Substitutions in a nanobody against a BLUF domain protein

The surface covered by the nanobody in this study combined several β-strands with a methionine-rich helix near the C-terminus of the target, a BLUF domain-containing protein from Hyphomicrobiales. Every structure and outcome here was predicted by computer, and binding was never measured.

Target sequence: MAVRLVYASKLASGVKSSDIDAIAATSADRNARRGITGILALDGDHVCQILEGPDADVSSLFDTIIKDRRHEGVVELHRTPIDRPRFAGWGMARRPMIDVVMMAYAD

Starting nanobody (VHH): QVQLQESGGGLVQAGGSLRLSCAASGSISTNTLMTWYRQAPGKQREWVATMNSAGETVYASSVEGRFTLSRDNAKNTVYLQMNSLKPEDTAVYYCNLLKGNDNYWGQGTQVTVSS

The two are predicted to dock like this:
Amino acid sequence: MAVRLVYASKLASGVKSSDIDAIAATSADRNARRGITGILALDGDHVCQILEGPDADVSSLFDTIIKDRRHEGVVELHRTPIDRPRFAGWGMARRPMIDVVMMAYAD
Amino acid sequence: QVQLQESGGGLVQAGGSLRLSCAASGSISTNTLMTWYRQAPGKQREWVATMNSAGETVYASSVEGRFTLSRDNAKNTVYLQMNSLKPEDTAVYYCNLLKGNDNYWGQGTQVTVSS
Repeated sequence: MAVRLVYASKLASGVKSSDIDAIAATSADRNARRGITGILALDGDHVCQILEGPDADVSSLFDTIIKDRRHEGVVELHRTPIDRPRFAGWGMARRPMIDVVMMAYAD
Repeated sequence: QVQLQESGGGLVQAGGSLRLSCAASGSISTNTLMTWYRQAPGKQREWVATMNSAGETVYASSVEGRFTLSRDNAKNTVYLQMNSLKPEDTAVYYCNLLKGNDNYWGQGTQVTVSS
């Protein structure tokens, strides 16, 4: 019952990319304890994130992410069932957008 | 197995327009992600734009406002309308389809923008 969810958004006015890096680092342990892993990418003010984990927990996290005022225009790009998570360790350093999109295409 | 065929590339003067097509041999109307990438000689491949099966789009900052994705679900085709082309847009453009967990690539189409 694991899923991979890919979403895109745009940083809110006045939010720096370093703020997003810090938020990702801070939440990594909490998400790992919930069985959620993933990666995050920035291209200018465009955000793309891949989340993998149990459907209920990923969905609950995504609901929280949608409400976060530090970004706007959240678009769910892709959601698919997966047999096993591919992305080791929540809290990986920010990655180029092409890497994130390519990793979502794994298999 | 899905096959992808890009077309519409060519030579155009700066400021001009081209429309690229990516035709898929299967449905793109459910659980799909269509993405355009480009690669210039001697450079790493660069993400250009992505469209999900609902038709929602995201663009790289270097092309936002100039490039537009659209699709025709009946033809299983995604289009990349490229306006206000610049010499730095010169590259081979590739389309990619993610359908469920299956990943497919086209062979690419050359776009050359002369000054």

Residues were numbered sequentially along each chain, without an antibody numbering scheme. A script chose the substitutions, and each variant was built on and compared with the incumbent, the best design so far.

1. The first variant carried N to I at position 96 and D to N at position 102, both in CDR3, and ranked far better than the start. The starting nanobody had no reliable placement on the target. Now its I96 lay against target M102 and Y105, while its N102 only grazed target A106. A hydrophobic side chain plausibly suited this nonpolar helix face, though removing a negative charge may also have helped. Both substitutions were carried forward.

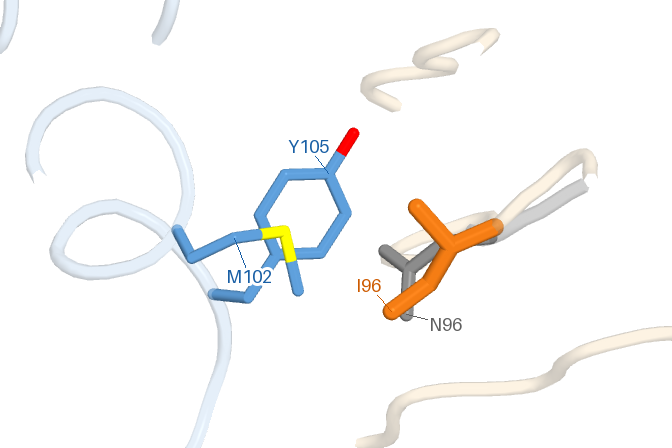
N to I at position 96 beside target M102 and Y105, with the old side chain gray, the new one orange and target residues blue. Each close-up shows one of several predicted models, with close polar atoms joined by dashes; the description keeps to bonds found in a majority of the models.

2. With V to I at position 58 (CDR2) and N to M at position 103 (CDR3), the design ranked worse. Binder residue 58 kept target L77 but traded V75 for M97. The methionine added contact with target M102 but gave up the asparagine's hydrogen bond to the target A106 backbone, a possible cause of the decline.

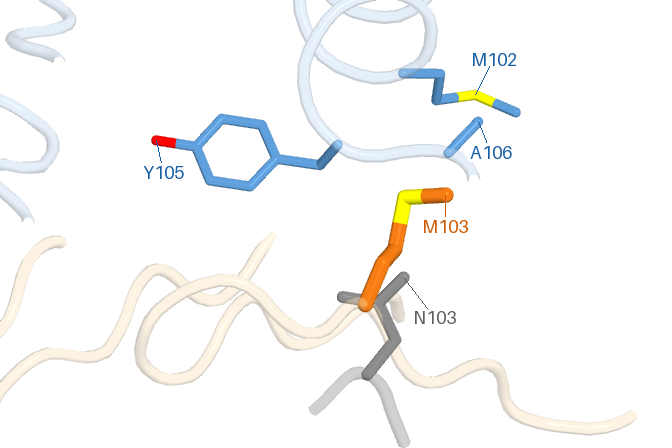
N to M at position 103, with target M102, Y105 and A106.

3. L to N at position 98 and N to D at position 103, both in CDR3, ranked far worse, leaving no dependable pose. The leucine had nestled among target H78, Y105 and A106. Making it polar could have spoiled that fit, and aspartate cannot donate the hydrogen bond that binder N103 had supplied. Either might have been responsible.

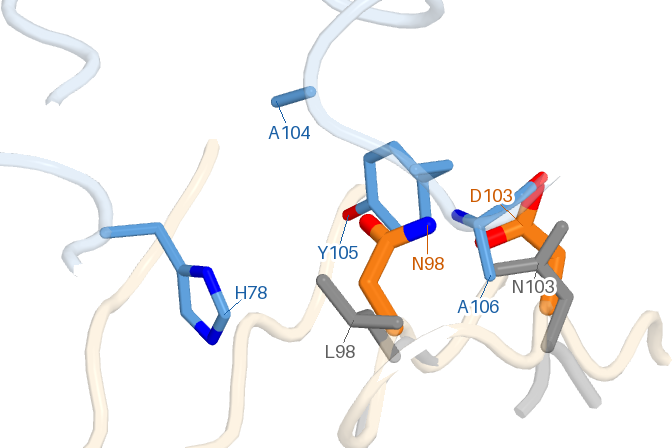
L to N at position 98 and N to D at position 103, overlaid on the earlier design's pose, with target H78, A104, Y105 and A106.

4. The CDR3 pair I to M at position 96 and N to A at position 101 ranked worse. Methionine reached the same target residues as isoleucine, M102 and Y105, and alanine lost only a glancing touch on target A106. Nearby, however, binder L98 and N103 both let go of A106, suggesting that the loop had shifted.

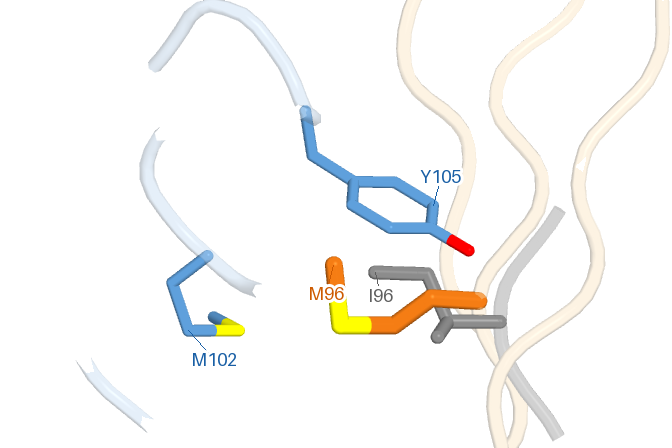
I to M at position 96, with target M102 and Y105.

5. Alone, N to M at position 103 ranked far worse. Methionine again lay along target M102, Y105 and A106 without the hydrogen bond, and binder L98 lost contact with A106. In this setting, extra nonpolar contact apparently could not replace the asparagine's anchor at the helix end.

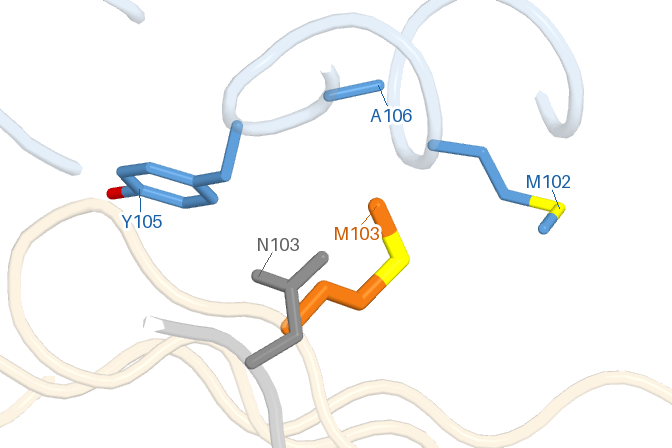
N to M at position 103, shown against target M102, Y105 and A106.

6. A far worse ranking followed N to L at position 52, in CDR2. The asparagine had touched target L77 and hydrogen-bonded to the backbone of target E76. Leucine is similar in size but cannot make that bond, which may explain why the nanobody could no longer be placed reliably.

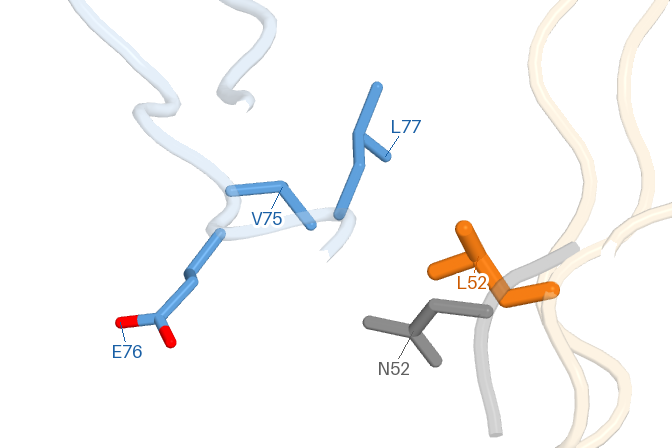
N to L at position 52, with target V75, E76 and L77.

7. Combining T to L at position 35 (CDR1) with N to Y at position 103 ranked worse. The threonine had hydrogen-bonded to target Y105 through both side chain and backbone, whereas leucine merely brushed target I98 and V101. The new tyrosine met target M102 and Y105 but not A106. Polar contacts formed elsewhere evidently did not make up for these losses.

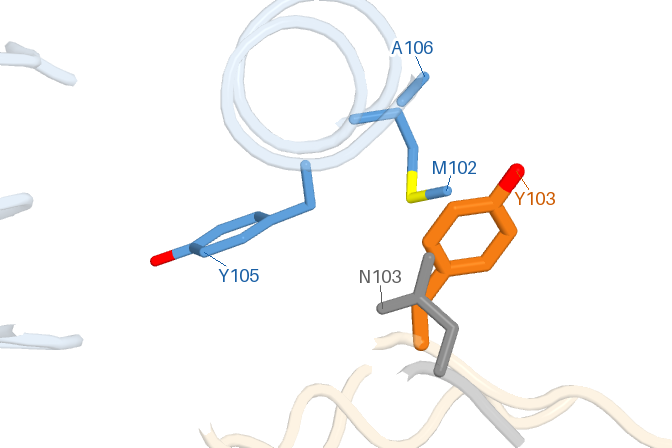
N to Y at position 103, with target M102, Y105 and A106.

8. T to A at position 35 ranked far worse. Alanine made no lasting contact with the target, so both hydrogen bonds to target Y105 disappeared, and binder L98 and N103 slipped off target A106. In this pose, the threonine probably helped hold the helix end in place.

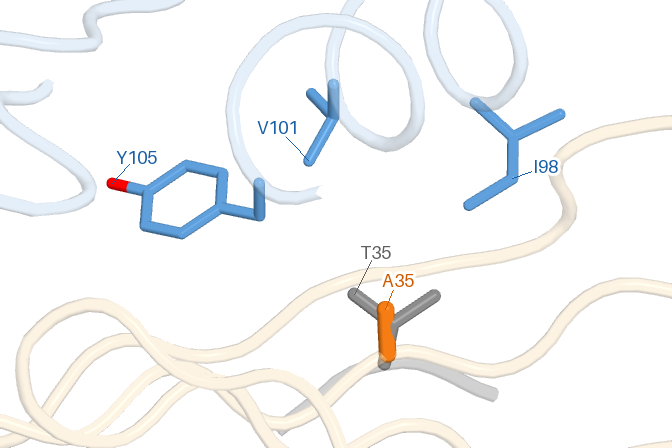
T to A at position 35, with target I98, V101 and Y105.

9. The variant with N to I at position 103 also ranked far worse. Isoleucine still touched target Y105 and A106 but could not hydrogen-bond to the latter, and binder T35 lost its backbone bond to Y105. This incumbent again seemed to depend on its asparagine.

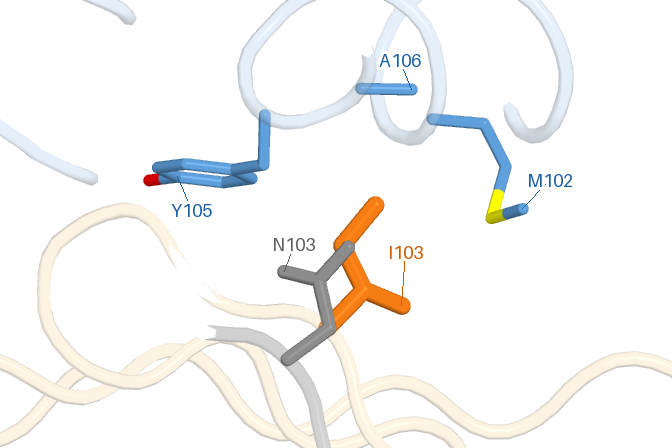
N to I at position 103, with target M102, Y105 and A106.

10. Together, I to W at position 96 and N to I at position 103 ranked far worse. Despite its size, tryptophan touched only target M102, losing Y105, while the new isoleucine reached only target Y105. Since the substitution at 103 had already done badly alone, the tryptophan's own effect remained unclear.

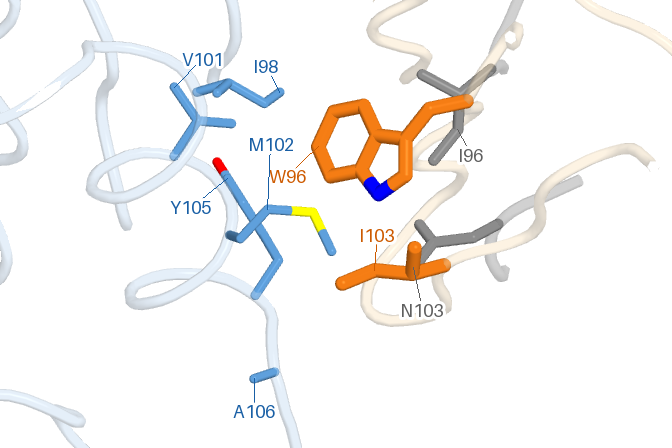
I to W at position 96 and N to I at position 103, with target I98, V101, M102, Y105 and A106.

11. L to Y at position 33 (CDR1) and L to Y at position 98 ranked far worse and gave no trustworthy pose. Both leucines had flanked target Y105, with binder L33 also touching target L77 and binder L98 touching target H78 and A106. Two larger, rigid rings may have overcrowded this space.

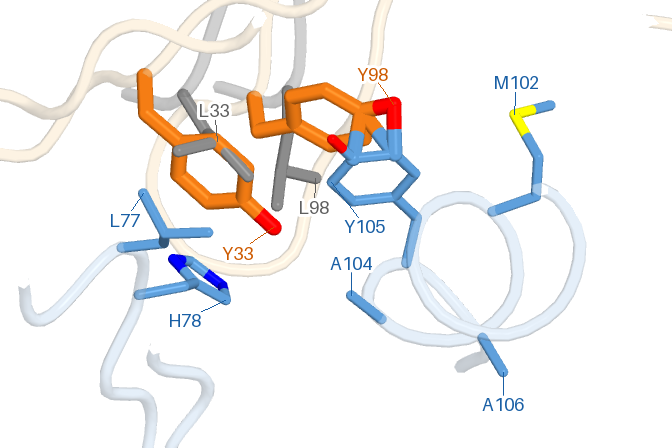
L to Y at positions 33 and 98, with target residues including L77, H78, Y105 and A106.

12. The design ranked far worse with N to E at position 52 and L to V at position 97 (CDR3). Valine skimmed target Y105 just as leucine had. Glutamate touched target V75 and L77 but lost the hydrogen bond to the target E76 backbone, making it the likelier cause, though it was not tested alone.

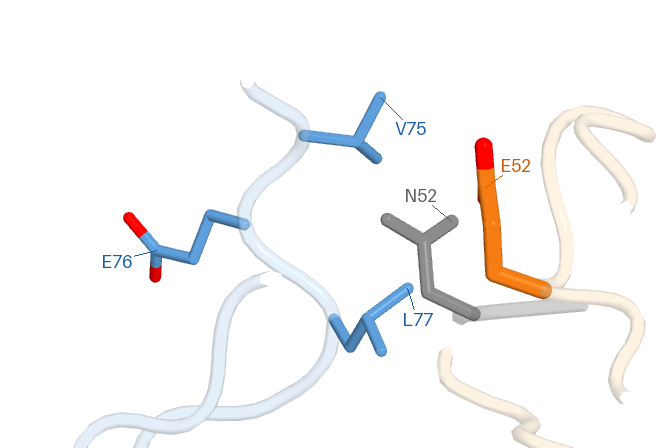
N to E at position 52, with target V75, E76 and L77.

13. L to Q at position 98 ranked worse. Glutamine stayed against target H78 and Y105 and added hydrogen bonds to H78 and the target A104 backbone. However, it lost target A106, as did binder N103, and a salt bridge between binder E64 and target K10 disappeared. New hydrogen bonds may not repay the cost of burying a polar group.

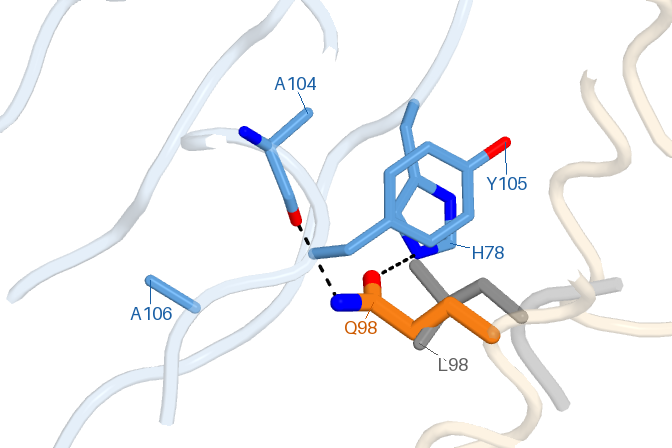
L to Q at position 98, with target H78, A104, Y105 and A106.

14. N to K at position 52 ranked far worse, with no reliable pose. Lysine can donate hydrogen bonds, but it is long and charged. With leucine and glutamate also faring badly, the site appeared to favor a short, neutral side chain able to bond to the target E76 backbone.

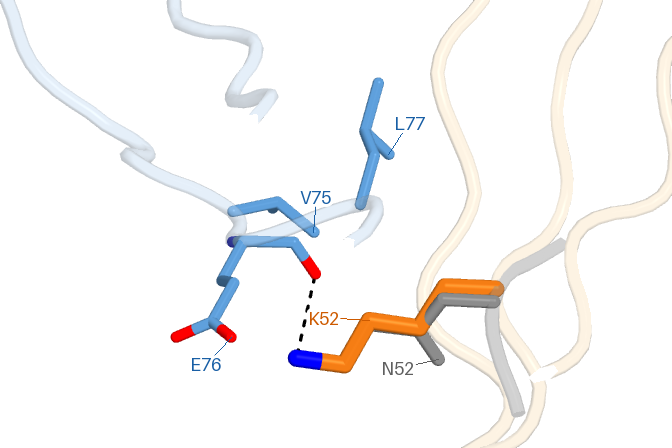
N to K at position 52, with target V75, E76 and L77.

15. T to F at position 50 (CDR2) and L to I at position 98 ranked better. Threonine had touched only target L77, whereas phenylalanine also reached target C48, M97 and V101, plausibly filling a hydrophobic space between strands and helix. Binder residue 98 kept target Y105 and exchanged H78 and A106 for V101. CDR1 rearranged too: binder L33 and T35 lost their backbone bonds to Y105, while binder N31 formed hydrogen bonds to target H78. Both substitutions entered the new incumbent.

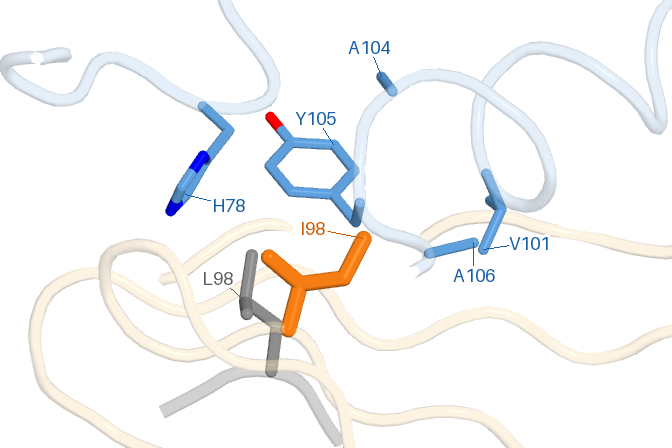
L to I at position 98, with target H78, V101, A104, Y105 and A106.

16. On this incumbent, N to M at position 103 ranked better and was kept. The asparagine had by now left target A106 and bonded to the target Y105 backbone instead. Methionine gave up that bond and spanned target M102, Y105 and A106. Those were the same contacts it had made in variant 5, so the reversal probably arose because the asparagine was worth less in the rearranged interface. A substitution's value can depend on its background.

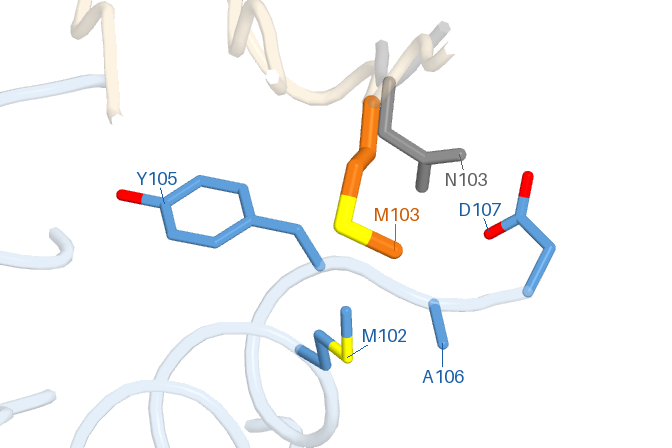
N to M at position 103, with target M102, Y105, A106 and D107.

17. Y to F at position 59 (CDR2) with M to Q at position 103 ranked about level with the incumbent, which stayed. Binder residue 59 kept its backbone hydrogen bond to target H46. Glutamine lost target A106 but lay against target M102 and Y105 and hydrogen-bonded to their backbones, perhaps an even exchange.

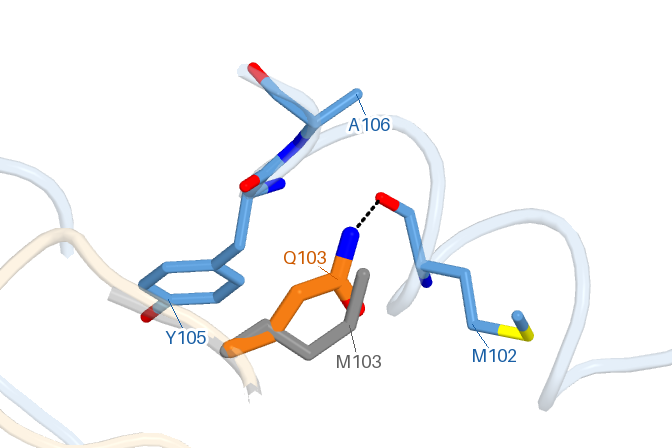
M to Q at position 103, with target M102, Y105 and A106.

18. Y to D at position 59 left the ranking essentially unchanged and was not kept. The bond to target H46 survived, and binder E64 regained its salt bridge with target K10. Position 59 made its contact through the backbone, which likely explained its tolerance of such different side chains.

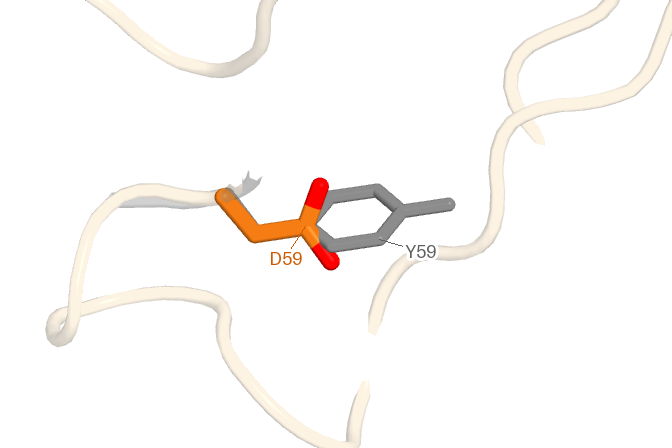
Y to D at position 59, with no target residue near enough to be drawn.

19. T to S at position 30 (CDR1) and F to T at position 50 ranked far worse. Neither side chain at 30 touched the target consistently. At 50, the phenylalanine had been contacting target A8, L77, M97 and V101, and threonine retained only L77. Losing the ring was therefore the probable cause, although the two substitutions were not separated.

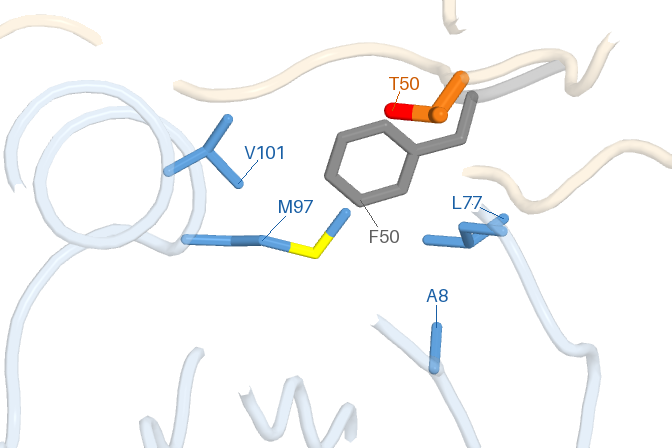
F to T at position 50, with target A8, L77, M97 and V101.

The best design overall was variant 16, which ranked far better than the start and had a confidently predicted interface. It carried T to F at position 50, N to I at 96, L to I at 98, D to N at 102 and N to M at 103.

Final nanobody: QVQLQESGGGLVQAGGSLRLSCAASGSISTNTLMTWYRQAPGKQREWVAFMNSAGETVYASSVEGRFTLSRDNAKNTVYLQMNSLKPEDTAVYYCILIKGNNMYWGQGTQVTVSS

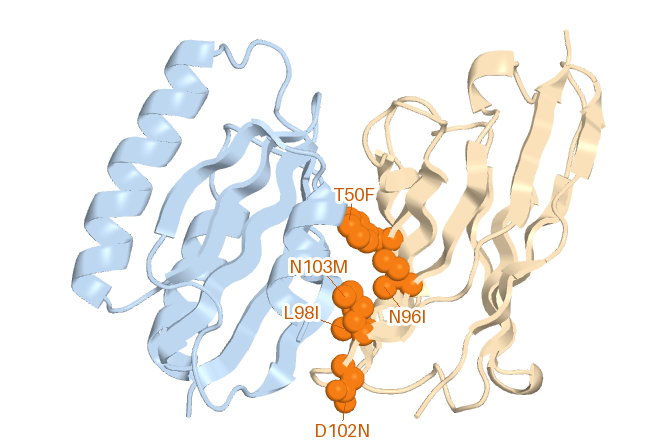
The final complex, with the target pale blue, the nanobody pale orange and the side chains that differ from the start as orange spheres.

Overall, the predictions favored hydrophobic coverage of the target's helix and adjoining strands. Binder F50 bridged the two at target A8, L77, M97 and V101. Aliphatic side chains at binder positions 96 and 98 covered target I98, M102, H78 and Y105 between them, with binder L33 over target L77 and H78. The framework contributed as well, with binder Y37 and W47 against the helix and binder R45 in a salt bridge with target D99.

Along the strands, the predictions favored well-placed polar groups, above all binder N52 at the target E76 backbone, joined in the final model by binder N31 at target H78 and binder N101 at target R4. Binder position 103 depended on context: asparagine was preferred at first, then methionine, with glutamine apparently comparable. Position 59 was permissive. The predictions argued against replacing binder N52, shrinking F50, making position 98 polar, placing tyrosines at both 33 and 98, or replacing T35 while it still bonded to target Y105.